# Side-chain changes in a nanobody against a HIT domain-containing protein

The target was a HIT domain-containing protein: MTDKKCPYCEFDEFDIIDKNDFGAILPEQNPLSKGHSVIIPLRHISSFFDVTEKERKSLSTLLELARNELKLRHHPEGFHIAFNDGHVFDGEENSHFHIHIIPRYKDQPLKLDKRWGIVTDNE

The starting nanobody, numbered sequentially along its chain, was: QVQLQESGGGLVQPGGSLRLSCAASGSISSLYNMGWYRQPPGKQREWVATIYRSGSTEYADSVKGRFAISRDNAKNTVYLQMNDLKPEDTAVYYCNATRRGKHSWGQGTQVTVSS

In silico complex, binder last:
């Protein structure tokens, strides 16, 4: 790997919610809502479209498990599930691919921003 | 598949303490995230606390600072130390073990906090 430390390549530094042979569910360090989590491939890849078929199936399974766990723990109304592919905001940094799952709660509206690929043009 | 048995519940006055134990039938050391959930009367089961395989802990907001989860892997046992108990803590408490998205549950132990 490079000299830059990828926050997801050494996930001993994270509380692991769950993992399988090809991916993991980790808590988001700067959560937008209670229970905001990320799903990652264990291999450092920068695009969803570079995952193998086994990795894609693993990520899908983990996403389902993350959703079920969050429903059990927090009883959200629903979820924003999103990922960025490629250099959406920054032209620097390795970008270990990660899928966000962001629980939504009835009385806690979320104002999404450019990080999640949803942009409102107010100007 | 792990079997779980809770103990340590009972009747306690507000402000009191209880320590719940959860004995596991198999090794829980590096394989399982362990946790406690509770079901108050007439309400849904709610998450209380988790201790991850790493040893890190996480708590529901309603119990932070009052409850402490710990594990003793040599004894295959998980504990929930409950301090400064309040009537709102009255519930059936369930031990939980999770691996690869599969949840194993104990049968529950009743905690009643009443003056």
């Amino acid at each position: 790997m490079t000299d830059k430390k990828c926050p997801y390549c050494e996930f001993d530094e994270f509380d692991i919610i769950d993992k399988n042979d090809f991916g993991a569910i980790l808590p988001e360090q700067n959560p937008l809502s209670k229970g905001h989590s990320v799903i990652i491939p264990l291999r450092h890849i920068s695009s969803f479209f570079d995952v193998t078929e086994k990795e894609r199936k693993s990520l899908s399974t983990l996403l389902e498990l993350a959703r079920n766990e969050l429903k059990l723990r927090h009883h959200p109304e629903g979820f924003h599930i999103a990922f960025n592919d490629g250099h959406v905001f920054d032209g620097e940094e390795n970008s270990h691919f990660h899928i966000h799952i962001i629980p939504r709660y009835k009385d806690q509206p979320l104002k999404l921003d450019k990080r999640w690929g949803i942009v409102t043009d107010n100007e | 598949q792990v079997q779980l048995q809770e103990s340590g519940g009972g009747l306690v006055q507000p402000g009191g303490s209880l320590r719940l134990s959860c004995a596991a039938s198999g090794s829980i050391s590096s394989l399982y995230n362990m946790g406690w959930y509770r079901q108050p009367p007439g309400k849904q089961r709610e998450w209380v606390a988790t201790i991850y395989r790493s040893g890190s802990t996480e708590y529901a907001d309603s119990v932070k600072g009052r409850f402490a989860i710990s594990r003793d892997n040599a004894k295959n046992t998980v504990y929930l130390q409950m301090n400064d108990l309040k009537p709102e803590d009255t519930a059936v408490y369930y031990c939980n073990a999770t691996r690869r998205g599969k949840h194993s549950w104990g049968q529950g132990t009743q905690v009643t906090v009443s003056s």

All structures and binding outcomes described here were predicted by computation, and none was measured.

## Trial 1: R to Q at position 100

Computed binding went up with glutamine at this CDR3 position. Arginine had formed a salt bridge with target D21 and a backbone hydrogen bond to D18, whereas glutamine only grazed target D18 and L65. The contacts did not explain the gain, but the variant became the reference, the best design so far.

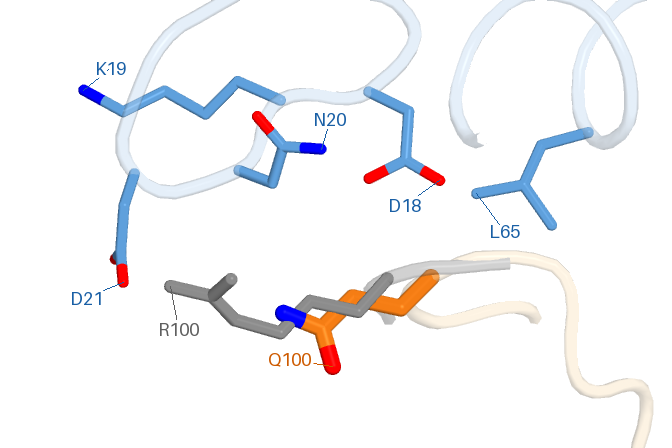
R to Q at position 100 near target D18, D21 and L65, with the old side chain gray, the new one orange and target residues blue. Throughout, dashed lines are the polar contacts of just the one model drawn; a bond that most other predictions lack is treated as absent in the text.

## Trial 2: G to L at position 101

Leucine at this CDR3 position came out behind in the prediction. It kept glycine's backbone hydrogen bond to target D18 and added packing against D18, L65 and E69. Covering acidic groups with a nonpolar side chain may have cost more than the packing returned, and glycine stayed.

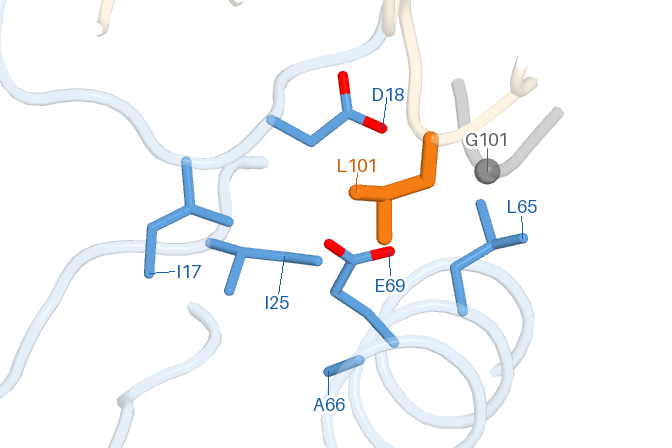
G to L at position 101, with target D18, L65 and E69.

## Trial 3: T to N at position 98

The modelled interaction got much stronger with asparagine at this CDR3 site, and the change was kept. Threonine had scarcely reached target E69, while asparagine hydrogen-bonded to target D18, a natural partner for an amide. Binder T50 also gained packing against target R73, and binder Q100 a hydrogen bond to the target's K19 backbone.

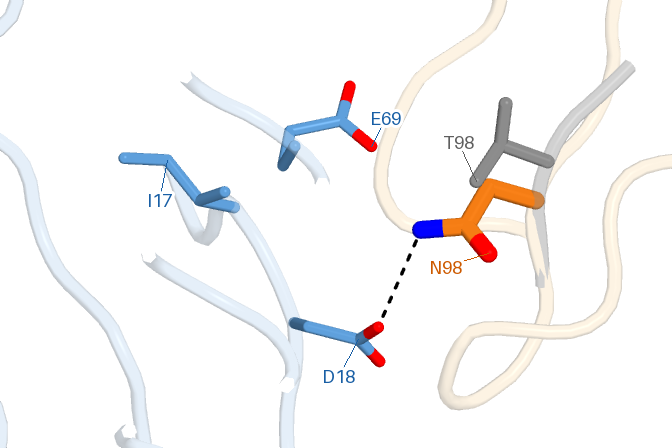
T to N at position 98, with target I17, D18 and E69.

## Trial 4: Y to P at position 52

Proline here in CDR2 was computed to be highly unfavorable. Tyrosine had rested against target D15, I16 and I17, but proline made no lasting contact. Binder N33 also lost its bond to the target's I17 backbone, suggesting that the ring supported neighboring contacts.

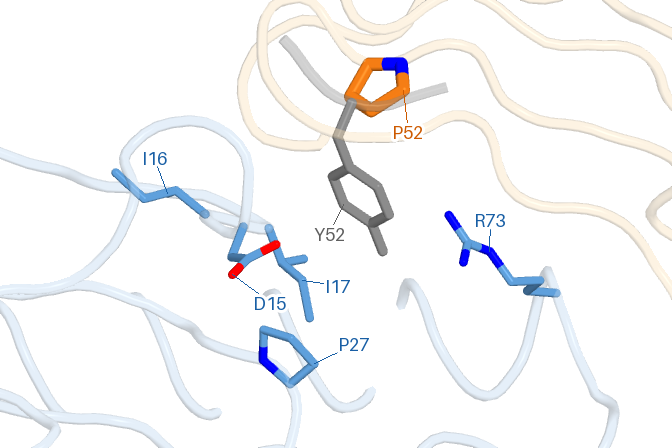
Y to P at position 52, with target D15, I16 and I17.

## Trial 5: S to D at position 54

Aspartate at this CDR2 site sent computed binding sharply down. Serine had hydrogen-bonded to target D15, and the variant could not be placed reliably on the target. Repulsion between the aspartates was a plausible cause.

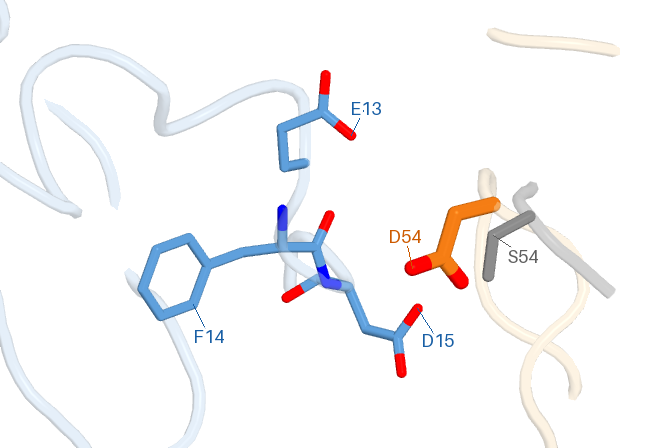
S to D at position 54 near target D15, with the variant laid onto the earlier pose.

## Trial 6: Q to H at position 100

Histidine fell far behind the reference in the prediction. Glutamine had hydrogen-bonded to target D18 and the K19 backbone and lain against N20. The binder shifted, leaving histidine against target I17, A66 and E69, with a backbone bond to R73. The rigid ring may have fitted the original site less well than flexible glutamine or arginine.

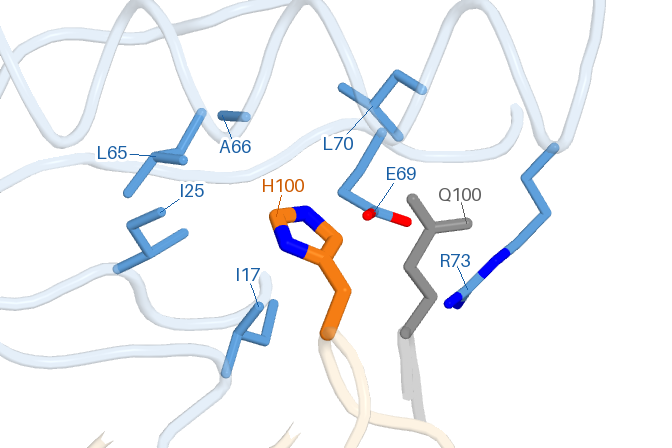
Q to H at position 100 near target I17, A66 and E69, with the old binder laid onto the new pose.

## Trial 7: T to H at position 50

With histidine at this CDR2 position, the modelled interaction got much weaker. Threonine's hydrogen bond and packing with target R73 gave way to glancing contact with E69 and R73. The binder moved and its Q44 and R45 let go of target H75, perhaps because the ring lacked room.

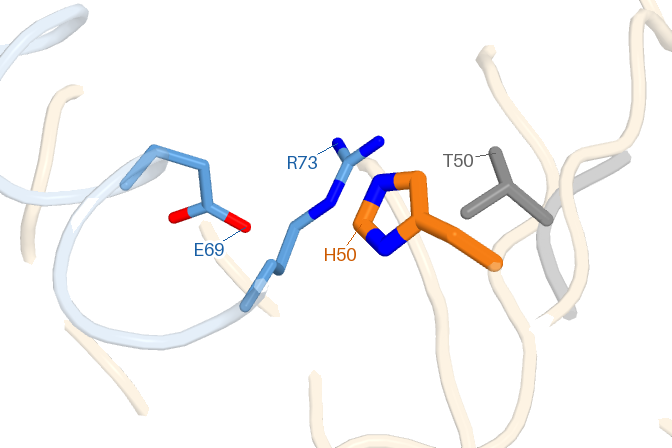
T to H at position 50, with target E69 and R73.

## Trial 8: H to R at position 103

Computed binding dropped steeply with arginine at this CDR3 site. Histidine had hydrogen-bonded to target E69 and leaned on L72. Arginine formed a salt bridge with E69 but left L72, and contacts elsewhere with target K19, R73 and H75 were lost. The new charge pair apparently could not compensate.

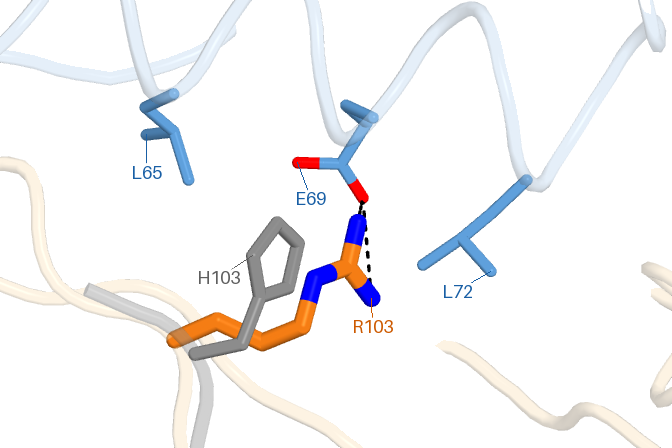
H to R at position 103 near target E69 and L72, with the old binder laid onto the new pose.

## Trial 9: Y to F at position 52

Phenylalanine came out far behind tyrosine in the prediction. In a shifted pose, the ring met target I16 and K19 instead of D15, I16 and I17, and framework contacts with target H75 were lost. Only the hydroxyl had been removed, so it probably helped to position the ring.

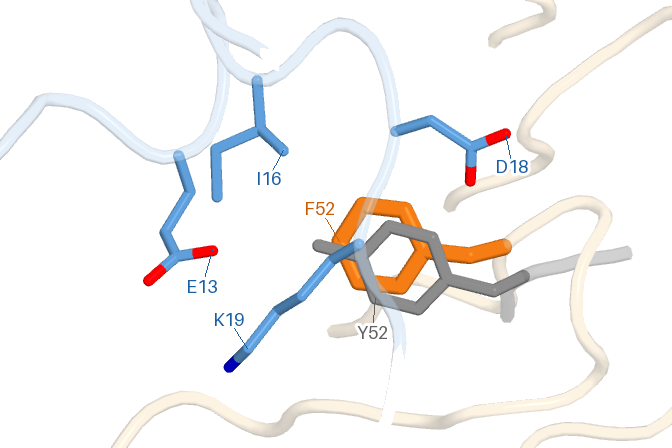
Y to F at position 52 near target I16 and K19, with the old binder laid onto the new pose.

## Trial 10: S to W at position 56

Tryptophan at this CDR2 site greatly weakened the modelled interaction. It exchanged serine's hydrogen bond to target D15 for packing across F14, D15, I17 and P27, and binder Q100 lost its bond to target K19. Broader contact seemed a poor substitute for a small polar partner.

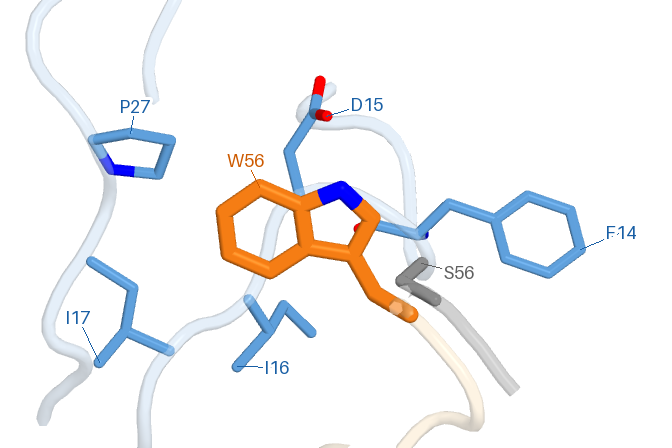
S to W at position 56 near target F14, D15 and P27, with the old binder laid onto the new pose.

## Trial 11: Y to P at position 32

Proline in CDR1 left computed binding about level, and the reference kept tyrosine. Packing against target I16 survived while that against K19 disappeared, suggesting that this aromatic ring was dispensable.

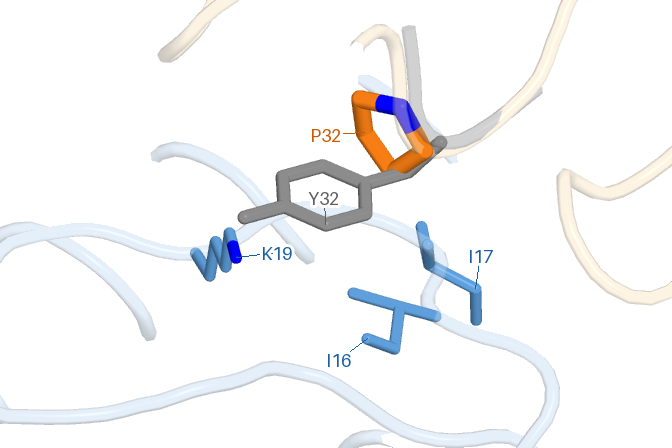
Y to P at position 32, with target I16 and K19.

## Trial 12: S to R at position 56

Arginine was computed to be unfavorable. It replaced serine's hydrogen bond to target D15 with a salt bridge and reached P27, but binder Q44 and R45 lost hold of target H75. As with tryptophan, extra bulk may have disturbed distant contacts.

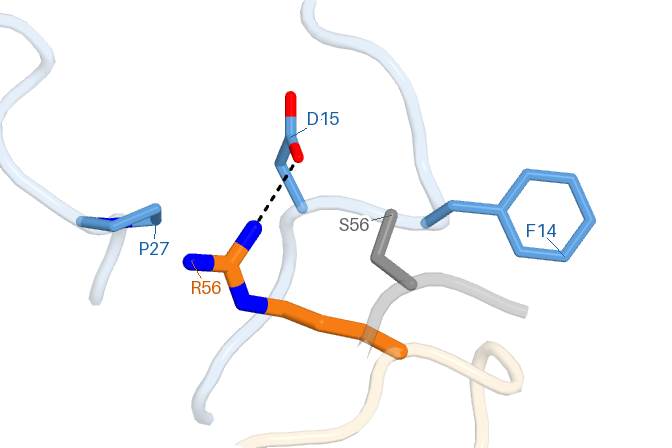
S to R at position 56, with target D15 and P27.

## Trial 13: R to I at position 53

Isoleucine at this CDR2 position lowered computed binding greatly. Arginine had only brushed target I16 and isoleucine made no stable contact, so local contacts explained little. Elsewhere, binder T50 lost its packing with target R73, and binder Q100 its bond to target K19. Positive charge may have helped near this acidic surface.

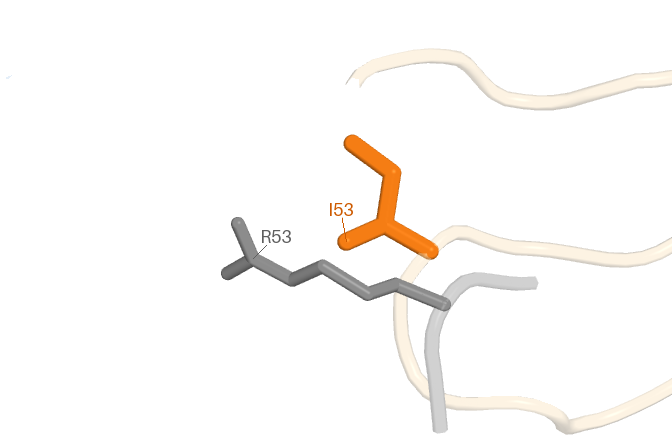
R to I at position 53, with the old binder laid onto the new pose and no target residue close enough to draw.

## Trial 14: Y to R at position 32

The modelled interaction became much weaker with arginine. Where tyrosine had lain against target I16 and K19, arginine formed a salt bridge with D18 and met L65. Bonds to the target's I17 backbone and H75 were lost. Since proline had been tolerated, arginine's new pairing was a likelier cause than the missing ring.

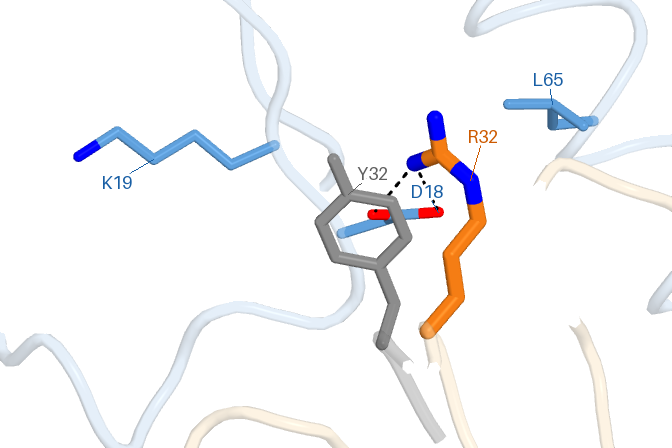
Y to R at position 32 near target D18 and L65, with the old binder laid onto the new pose.

## Trial 15: N to V at position 98

Valine came out about even in the prediction, and asparagine stayed. The hydrogen bond to target D18 gave way to faint contact with I17 and D18. That bond was therefore unlikely to explain, by itself, asparagine's large advantage over threonine.

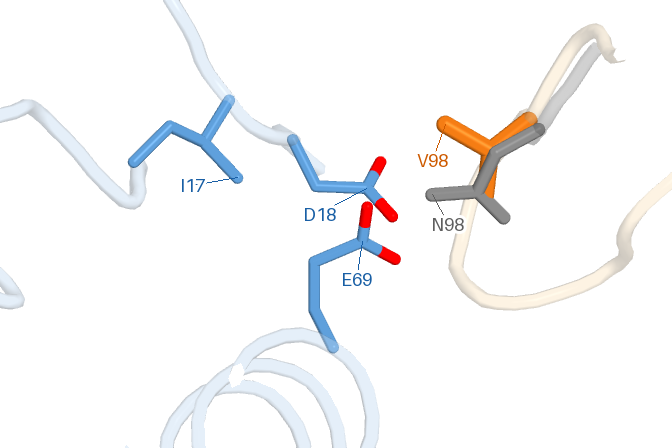
N to V at position 98, with target I17 and D18.

## Trial 16: Y to H at position 52

Histidine was computed to be strongly unfavorable. It only skimmed target I16, I17 and R73, and binder T50 lost its packing with R73. The smaller ring apparently could not cover target D15 to I17 as tyrosine had.

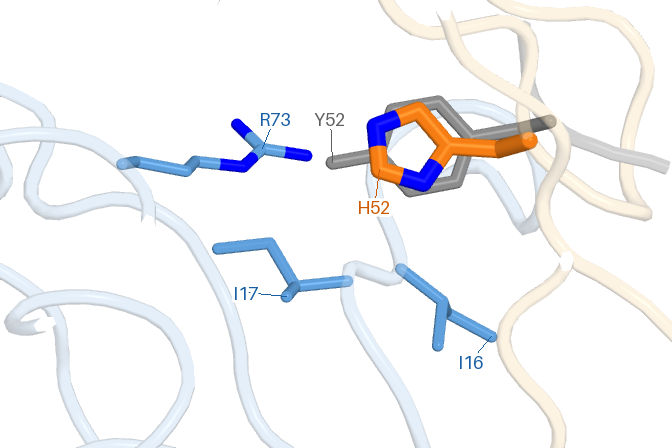
Y to H at position 52 near target I16, I17 and R73, with the old binder laid onto the new pose.

## Trial 17: Y to I at position 52

Computed binding went far down with isoleucine. Of tyrosine's packing partners, only target D15 remained, and framework contacts with target L72 and H75 were lost. Hydrophobicity alone seemed insufficient here.

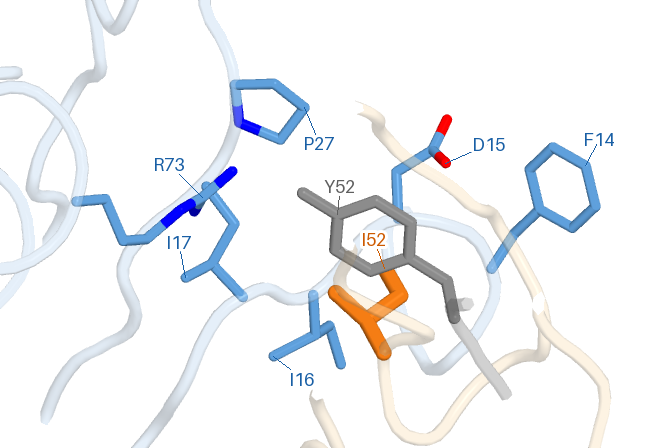
Y to I at position 52, with target D15, I16 and I17.

## Trial 18: S to T at position 54

Threonine came out ahead in the prediction and entered the reference. It preserved serine's hydrogen bond to target D15, while binder R53 gained a salt bridge with target D12. The added methyl group may have steadied the loop without sacrificing the hydroxyl.

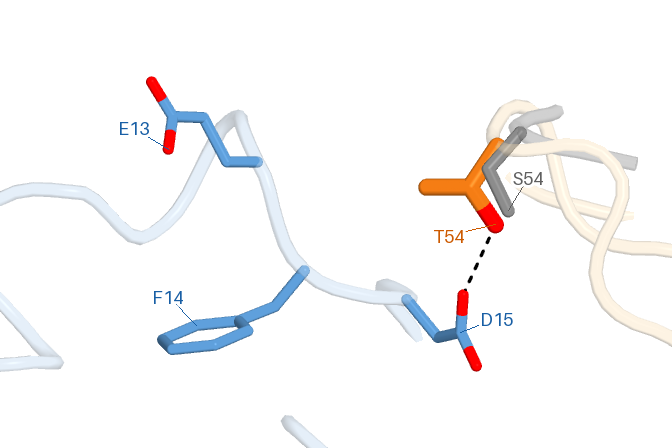
S to T at position 54, with target E13, F14 and D15.

## Trial 19: G to R at position 101

Arginine made the modelled interaction far weaker. Glycine's backbone bond to target D18 vanished, and the binder adopted a different pose with arginine against target D15, I17 and P27. Together with the leucine result, this suggested that large side chains suited the site poorly.

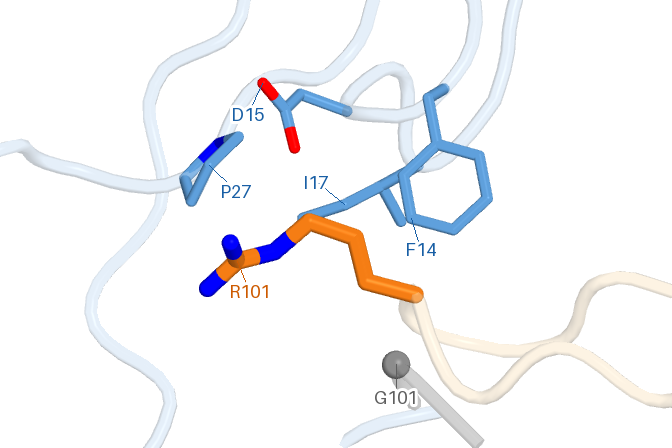
G to R at position 101 near target D15, I17 and P27, with the old binder laid onto the new pose.

## The final design

The best design combined R to Q at position 100, T to N at position 98 and S to T at position 54, and came out far ahead of the start in the prediction.

Its sequence was: QVQLQESGGGLVQPGGSLRLSCAASGSISSLYNMGWYRQPPGKQREWVATIYRTGSTEYADSVKGRFAISRDNAKNTVYLQMNDLKPEDTAVYYCNANRQGKHSWGQGTQVTVSS

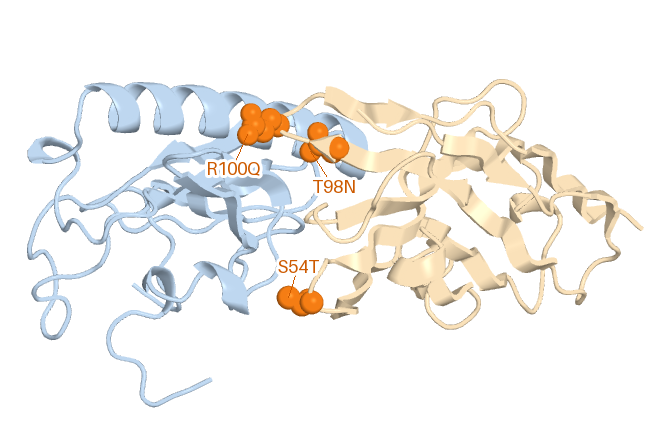
The final complex, with the target pale blue, the binder pale orange and the changed side chains as orange spheres.

The predictions favored a binder that engaged both the acidic target stretch from D12 to N20 and the region from E69 to H75. In CDR2, they preferred tyrosine at position 52 to every replacement tried; in the final model it covered target D15 to I17 and hydrogen-bonded to R73. They also favored small hydroxyl side chains at positions 54 and 56 facing target D15, arginine at 53 near target D12, and threonine at 50 against target R73.

In CDR3, they favored glutamine at 100 and glycine at 101 along target D18 to N20, asparagine or valine at 98, and histidine at 103 against target E69 and L72. Binder N33 bonded to the target's I16 and I17 backbone, and binder Y37, Q44, W47, E58 and W105 held target L72 to H75, although these positions were never varied.

The predictions disfavored an acid at position 54, large side chains at 50, 56 or 101, and arginine at 32 or 103, where new salt bridges came at the expense of existing contacts.